The target is the small subunit of molybdopterin converting factor from Desulfosporosinus, or possibly one domain of it.

Target sequence: MGSPIRNGGHIRLAIETLKGETDVRVTIKLFATFRDGRFKVEERELSEGTCVLDIIQPLNIKPEEIAICLLNGKDAKEHTVLKDGDTLALFPPVGGG

Starting antibody Fv, with the heavy (H:) and light (L:) chains each numbered sequentially: VH: EVQLVESGGGLVQPGGSLRLSCAASGYTFTDYDIHWVRQAPGKGLEWIGGIDTYNGDTIFSPKFKGRFTISADTSKNTAYLQMNSLRAEDTAVYYCARTGGSHMFAYWGQGTLVTVSS VL: DIQMTQSPSSLSASVGDRVTITCRASSSDYYSIFHWYQQKPGKAPKLLIYSTDNLKSGVPSRFSGSRSGTDFTLTISSLQPEDFATYYCQQHNYLTGLSTFGQGTKVEIK

Modelled complex:
Amino acid sequence: MGSPIRNGGHIRLAIETLKGETDVRVTIKLFATFRDGRFKVEERELSEGTCVLDIIQPLNIKPEEIAICLLNGKDAKEHTVLKDGDTLALFPPVGGG
Amino acid sequence: EVQLVESGGGLVQPGGSLRLSCAASGYTFTDYDIHWVRQAPGKGLEWIGGIDTYNGDTIFSPKFKGRFTISADTSKNTAYLQMNSLRAEDTAVYYCARTGGSHMFAYWGQGTLVTVSS
Amino acid sequence: DIQMTQSPSSLSASVGDRVTITCRASSSDYYSIFHWYQQKPGKAPKLLIYSTDNLKSGVPSRFSGSRSGTDFTLTISSLQPEDFATYYCQQHNYLTGLSTFGQGTKVEIK
Repeated sequence: MGSPIRNGGHIRLAIETLKGETDVRVTIKLFATFRDGRFKVEERELSEGTCVLDIIQPLNIKPEEIAICLLNGKDAKEHTVLKDGDTLALFPPVGGG
Repeated sequence: EVQLVESGGGLVQPGGSLRLSCAASGYTFTDYDIHWVRQAPGKGLEWIGGIDTYNGDTIFSPKFKGRFTISADTSKNTAYLQMNSLRAEDTAVYYCARTGGSHMFAYWGQGTLVTVSS
Repeated sequence: DIQMTQSPSSLSASVGDRVTITCRASSSDYYSIFHWYQQKPGKAPKLLIYSTDNLKSGVPSRFSGSRSGTDFTLTISSLQPEDFATYYCQQHNYLTGLSTFGQGTKVEIK
């Protein structure tokens, strides 16, 4: 029916005072229209195993809306797992193709 | 430390009802989904369903729709599995699990036994 | 519904052996993601490998995962006495929200 149950939790993780599991710190960069109502660049602490799908679902970005997905400057896929220190960059299609 | 503790298992007659609890601690409850998985004696793992603790949305294996419901009380950091019209085939250890990245079941409780017997 | 079929159902092996367990998904798409769990008698399952081939922190490097099409493989490169357990694969689909476990493979040490 509506939005399916989220896959690994919300992007907003627990604050720094309580660390009970292995966390990864990643930088998320959004470009062009992906920035509208969102952000340009954010650094997040995420749980181990976080993948691109885990990032884009709470942002209301569908995989098919992404023209270029770069992890540390290299092409990445929906299931690509993020590691500590990674930078994820997401680009929508340019207008009109 | 992340901990999940199931409770509420026990002996129940066929046709009866039982509510299991999954008390969570050591993390922000609404940040992660809770799922229920059962295991009949000597059998494999069987996924029942889960709940998005932030918005209350649930999902169920097609096998379990109609008899089981899942809920959560964010004021108590607790998820629930309500089981109705129980049958002998529902005899199992019931686990709750919290998700991690990639929707892995990163943390598990130790389970609670439900025995459905006349 | 997606089915996850593990083979073998059980096996016996000696310490030091290479063990391979296979899980076949009846279908998958690019919303599908795959994990492996270990369960010892009387205990809850424990995650070993997530997203096909990523080793969970704290899991020994003798465990590895791989994929060929819809066939997923868990390998233990040199079986140890503590690896006596039952192993389960799992598929999750991000679009439907559905998860499915394989039926399990019991590893007995000879």

All structures here are computed, and each reported effect rests on a prediction about the interface rather than on a measurement.

The first candidate carries H:S102R, which is predicted to weaken binding to the target greatly. In the parent, this CDR-H3 serine hydrogen bonds through its backbone to target G49 and D54, and its hydroxyl also reaches the backbone of G49. With arginine, the model finds no reliable placement for the antibody. A loop lying this close to the target probably has no room for so long a side chain, even with an acid nearby.

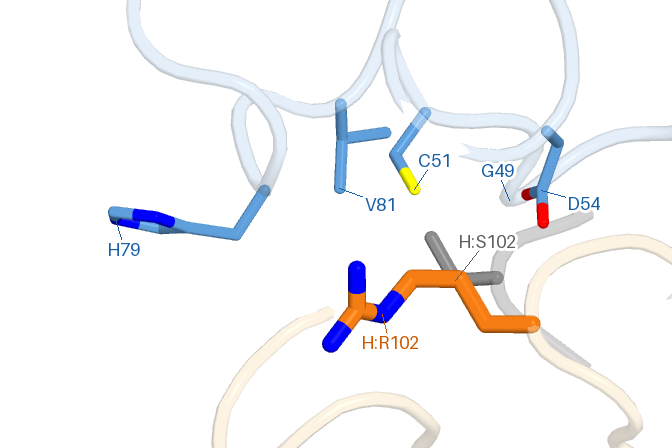
H:S102R near target G49, C51 and D54, with the old side chain in gray, the new one in orange and target residues in blue. Here and below, any dashes link polar atoms that lie close in one sampled model; the text follows the consensus of the predictions, so the two can differ.

With H:T28F, H:S102N, H:M104H and L:T96Y in place, the binder is expected to bind much worse. H:T28 and L:T96 have no stable target contacts in the parent, whereas H:M104 rests against target E48 and H:S102 holds G49 and D54. No dependable complex emerges. Enlarging H:S102 is again a possible cause, but it cannot be separated from the other substitutions.

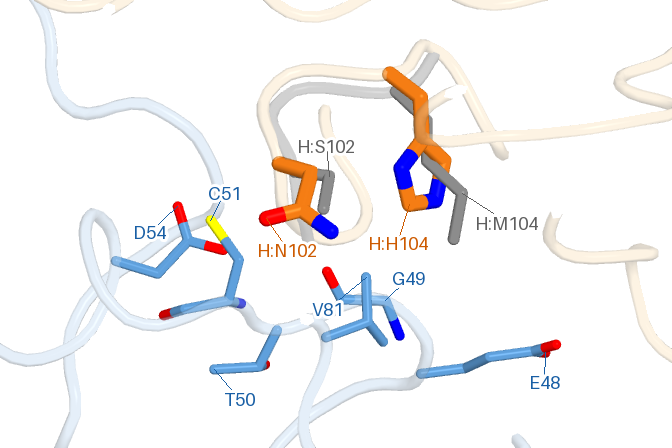
H:S102N and H:M104H, laid onto the parent's pose, near target E48, G49 and D54.

With H:Y32W, L:I33F, L:Y50W and L:L95F, the modelled complex seems far more loosely bound. In the parent, H:Y32 lies against target S47, L:I33 grazes C51 and L:L95 has no lasting contact. The framework residue L:Y50 covers E48, G49 and V81 and hydrogen bonds to E48. Every replacement is bulkier, so crowding may explain why the predicted docking becomes uncertain.

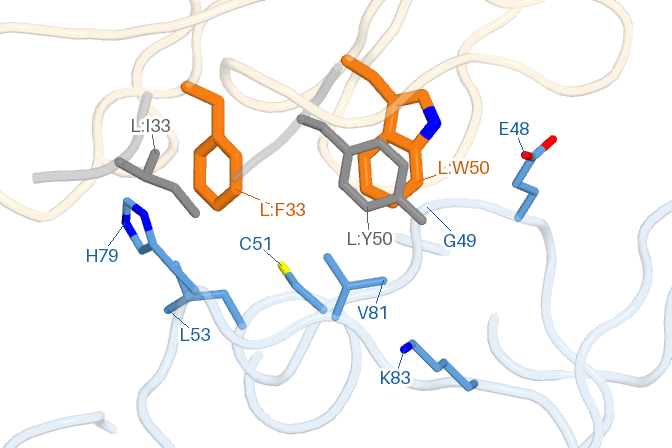
L:Y50W and L:I33F near target E48, G49, C51 and V81.

On its own, H:G100F is predicted to weaken binding severely. The CDR-H3 glycine only brushes target S47 and E48, but its neighbour H:G101 hydrogen bonds to both through its backbone. The candidate has no trustworthy pose. Phenylalanine may not fit here, or the loop may need a backbone conformation that glycine adopts more easily.

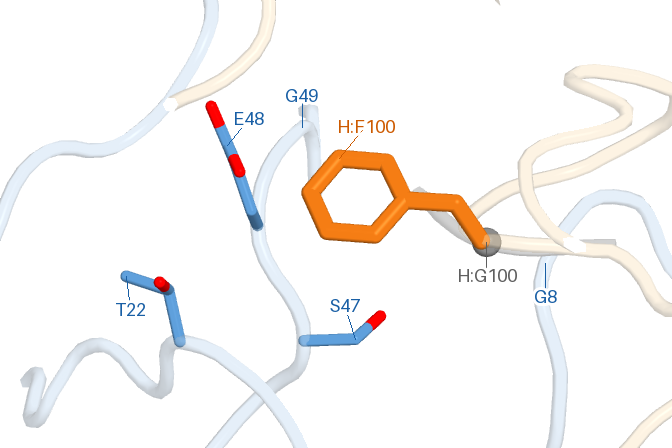
H:G100F, laid onto the parent's pose, near target S47, E48 and G49.

With H:H103R in place, the binder is expected to bind the target better. The CDR-H3 histidine makes only slight contact with target D54, while the longer arginine hydrogen bonds to Q57, despite coming near the like charge of R12. The pose shifts, bringing L:Y30 against P63 and E64 and L:Y31 against E64, while H:M104 leaves E48. The new hydrogen bond and closer CDR-L1 packing probably outweigh the costs. This candidate becomes the parent.

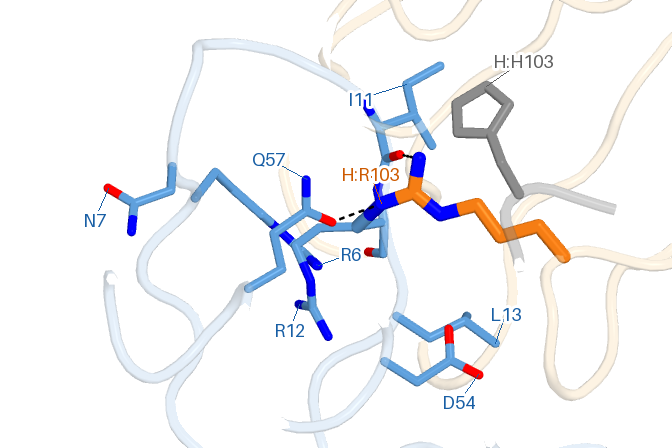
H:H103R near target R12, D54 and Q57.

With L:T96Q, the modelled complex seems about as tightly bound as the parent. Neither threonine nor glutamine at this CDR-L3 position holds a persistent contact with the target. A change of pose brings H:D33 and H:R103 against target G8, without evident benefit, and the substitution is not kept.

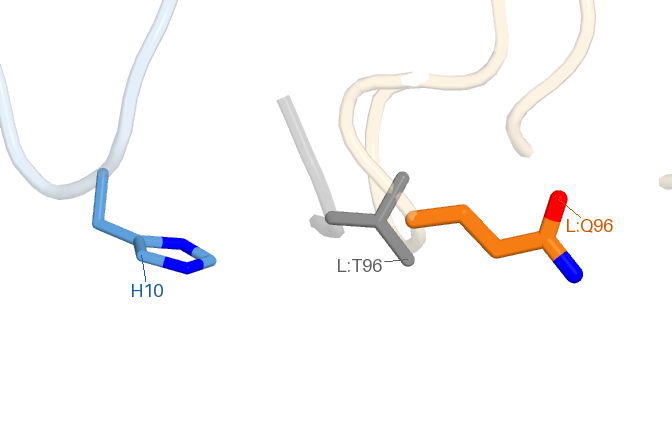
L:T96Q near target H10.

Together, H:D33Y, H:R98G, L:Y31D and L:Y50H are predicted to weaken binding sharply. H:D33 only skims target R12, but the other positions are well engaged. Glycine cannot form the salt bridge from H:R98 to E21, and histidine alters the ring that covers E48, G49 and V81. Aspartate replaces the L:Y31 ring against P63 and E64 with a charge that could repel E64. Any of these might account for the lack of a credible complex.

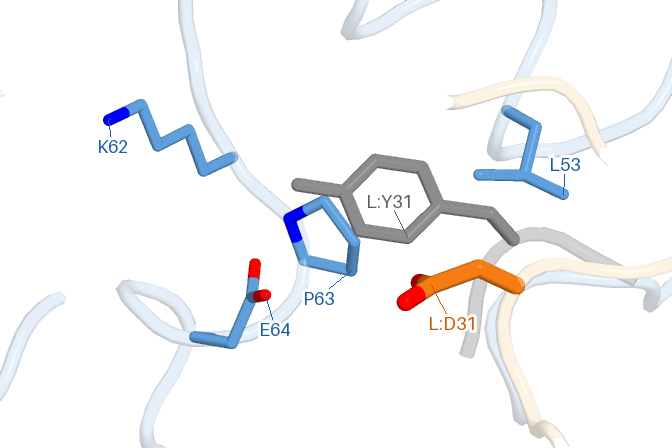
L:Y31D, laid onto the parent's pose, near target K62, P63 and E64.

With L:I33T in place, the binder is expected to bind far less well. The CDR-L1 isoleucine lightly touches target C51 and H79, and threonine retains only the latter contact. As the pose moves, H:Y54 meets R6, but L:Y30 loses its packing against P63 and E64, and L:Y31 its packing against E64. The small local change hardly explains so large an effect, which suggests that isoleucine helps position the loop.

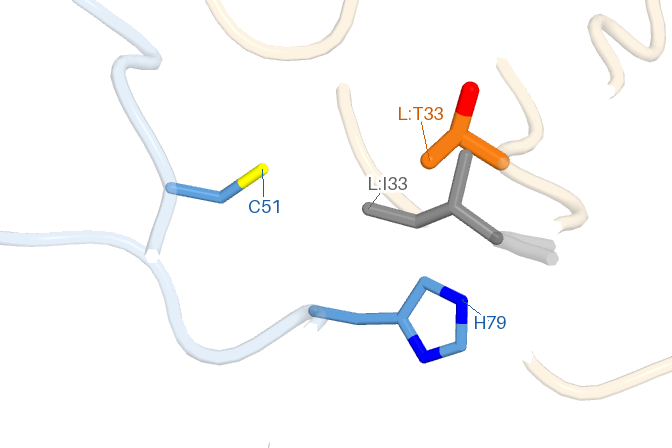
L:I33T near target C51 and H79.

With L:Y50Q, the predicted complex seems much more loosely bound. Glutamine still touches target G49 and hydrogen bonds to its backbone, but it loses the tyrosine's packing against E48 and V81 and the hydrogen bond to E48. In the shifted pose H:R103 meets I11, while H:G101 and L:S57 lose backbone hydrogen bonds with E48 and L:K56 no longer lies against it. The tyrosine therefore appears to organise a wider grip on E48 that a flexible amide cannot maintain.

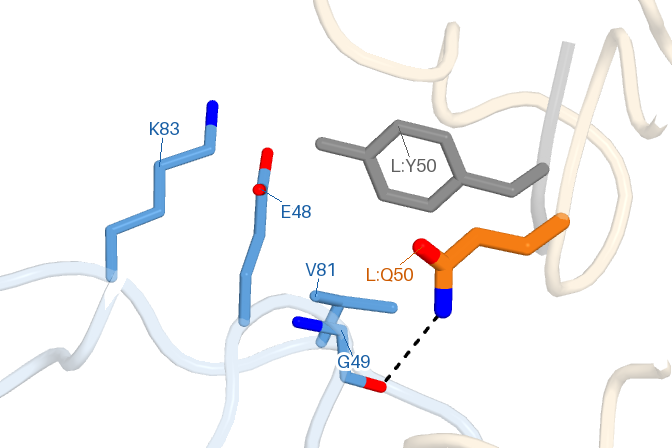
L:Y50Q near target E48, G49 and V81.

The combination of H:Y32F, L:S51D, L:N54K and L:T96I is predicted to weaken binding greatly. In the current parent, H:Y32 rests on target L18 and hydrogen bonds to E21, a bond that phenylalanine cannot make without the hydroxyl. In CDR-L2, L:S51 hydrogen bonds to the backbone of H79 and L:N54 lies against V81, and both become charged. L:T96 has no regular partner. The model cannot settle on a pose, and no single cause is identifiable.

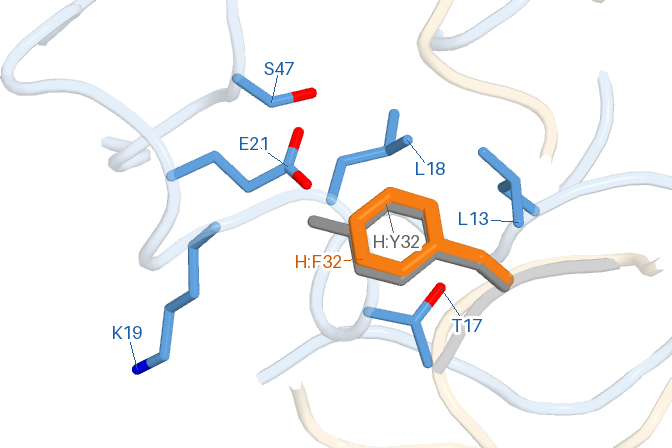
H:Y32F, laid onto the parent's pose, near target L18, E21 and S47.

With H:D31N, L:Y31E, L:Y94R and L:G97A in place, the binder is expected to bind much worse. H:D31 and L:G97 make no consistent contacts in the parent, so suspicion falls on the tyrosines. L:Y31 covers target P63 and E64, where glutamate would put acid beside acid. L:Y94, in CDR-L3, lies across L53 and D54 and hydrogen bonds to D54 and, through its backbone, to Q57. The candidate's placement is too uncertain to show which change matters.

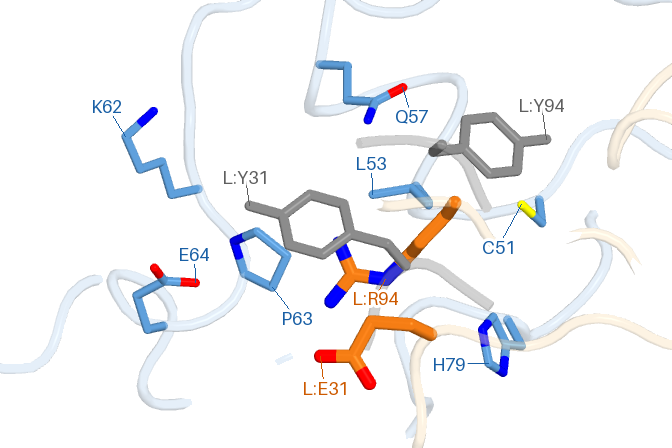
L:Y94R and L:Y31E near target L53, Q57, P63 and E64.

With L:Y31T, L:I33P, L:Y94I and L:L95P, the computed complex seems far looser. Neither threonine nor isoleucine offers the broad ring that the tyrosines present to target P63 and E64 or to L53 and D54. The prolines replace residues with little or no direct contact, but could distort CDR-L1 and CDR-L3. Again no convincing pose is found, and these explanations cannot be separated.

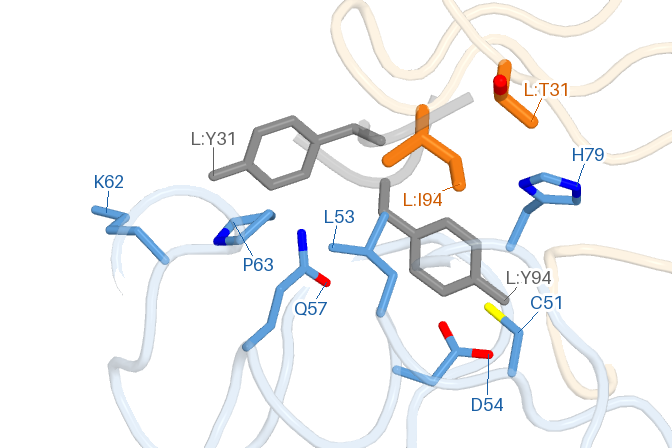
L:Y94I and L:Y31T near target L53, D54 and P63.

By itself, L:Y94N is predicted to weaken binding by a wide margin. Asparagine still meets target L53 but loses the contacts with D54 and Q57. The pose shifts, and although L:Y30 gains a backbone hydrogen bond to H79, it leaves P63 and E64, and L:Y31 leaves P63. The position seems to need both the ring and the reach of tyrosine, consistent with the poor results of the combinations containing arginine or isoleucine here.

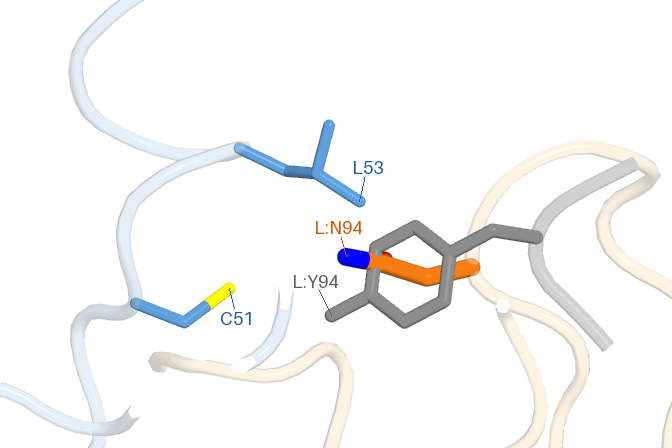
L:Y94N, with the parent laid onto the new pose, near target C51 and L53.

With H:D33A in place, the binder is expected to bind the target better. The CDR-H1 aspartate has only marginal contact with target R12, and alanine has no stable contact at all. The pose adjusts and L:Y50 loses its hydrogen bond to E48, so the contacts do not explain the gain. Removing a poorly paired charge without adding bulk is one possible reason. This candidate becomes the parent.

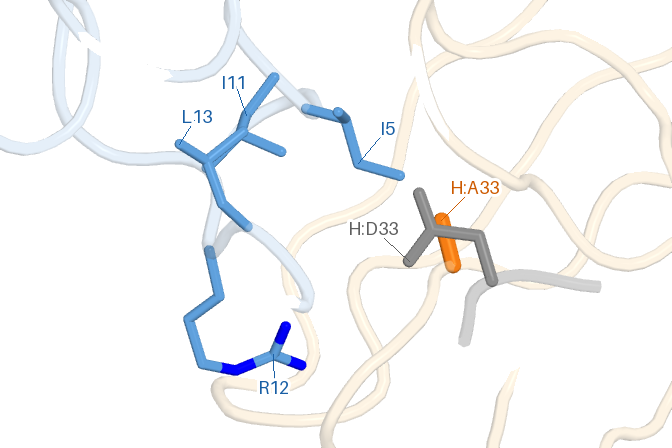
H:D33A near target I11, R12 and L13.

With H:G26D, H:D52Y, H:S102A and L:Y30K, the modelled complex seems more tightly bound. In CDR-H2, H:Y52 lies against target A14 and E16, whereas the aspartate only brushed H10 and I11. H:A102 gives up the hydroxyl's hydrogen bond but keeps the backbone bonds to G49 and D54, suggesting that small size matters more here than polarity. L:K30 retains the tyrosine's contacts with P63, E64 and E78, and its charge may suit those glutamates. H:D26 loses the glycine's faint contact with K19. In the altered pose, H:D31 pairs backbone to backbone with T17 and L18, and H:Y32 rests against E21. The gain cannot be assigned to any one substitution, and all four pass into the new parent.

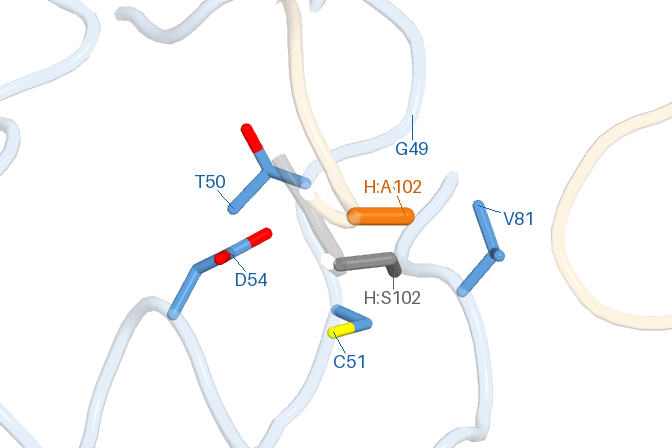
H:S102A near target G49, C51 and D54.

L:L55Y is predicted to leave binding essentially as it is. Both leucine and tyrosine at this CDR-L2 position make only glancing contact with target E48, so the ring appears to add little. Nearby L:S57 loses its hydrogen bonds to E48 without a clear penalty, and the substitution is not kept.

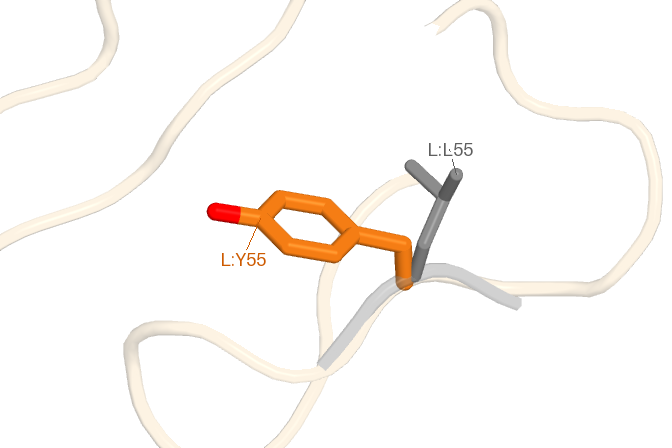
L:L55Y, with no target residue close enough to be drawn.

The best design overall carries H:G26D, H:D33A, H:D52Y, H:S102A, H:H103R and L:Y30K. It is predicted to bind far better than the starting antibody, and its interface is modelled with confidence.

Final sequence: VH: EVQLVESGGGLVQPGGSLRLSCAASDYTFTDYAIHWVRQAPGKGLEWIGGIYTYNGDTIFSPKFKGRFTISADTSKNTAYLQMNSLRAEDTAVYYCARTGGARMFAYWGQGTLVTVSS VL: DIQMTQSPSSLSASVGDRVTITCRASSSDKYSIFHWYQQKPGKAPKLLIYSTDNLKSGVPSRFSGSRSGTDFTLTISSLQPEDFATYYCQQHNYLTGLSTFGQGTKVEIK

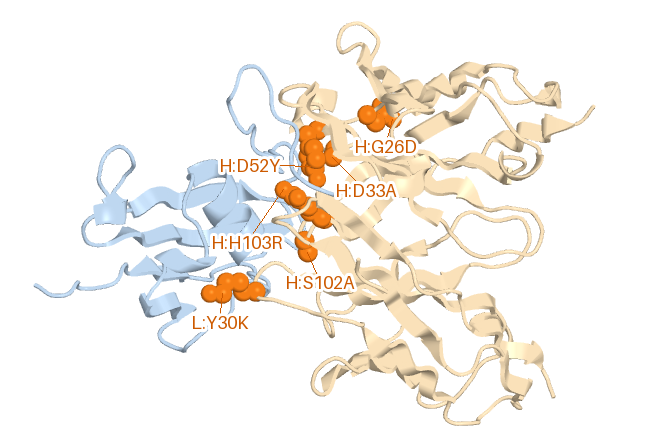
The whole final complex, with the target in pale blue, the binder in pale orange and side chains that differ from the start as orange spheres.

The predictions favor a binder that holds the target's S47 to G49 loop and D54 closely with the backbone of CDR-H3. This calls for glycine at H:100, a small residue such as alanine or serine at H:102, and arginine beside it at H:103. In the final model, H:R103 hydrogen bonds to Q57 and the backbone of A14 and forms a salt bridge with E16.

On the light chain, they favor tyrosine at L:50 over target E48, G49 and V81, supported by the L:K56 salt bridge to E48, and tyrosine at L:94 over L53 and D54. Isoleucine is preferred at L:33 despite its modest contact. L:Y31 and L:K30 cover the acidic patch around E64, although neither position is tested alone.

The heavy chain extends the modelled interface along target R12 to E21. H:A33 and H:Y52 meet E16, the backbone of H:D31 pairs with T17 and L18, H:Y32 lies against L18 and E21, and salt bridges join H:D57 to R12 and H:R98 to E21. Alanine is favored over aspartate at H:33, while the substitutions tested alone at L:55 and L:96 offer no advantage. Above all, the predictions argue against bulk at H:100 or H:102, against small polar replacements for L:I33, L:Y50 or L:Y94, and against replacing several contact tyrosines at once.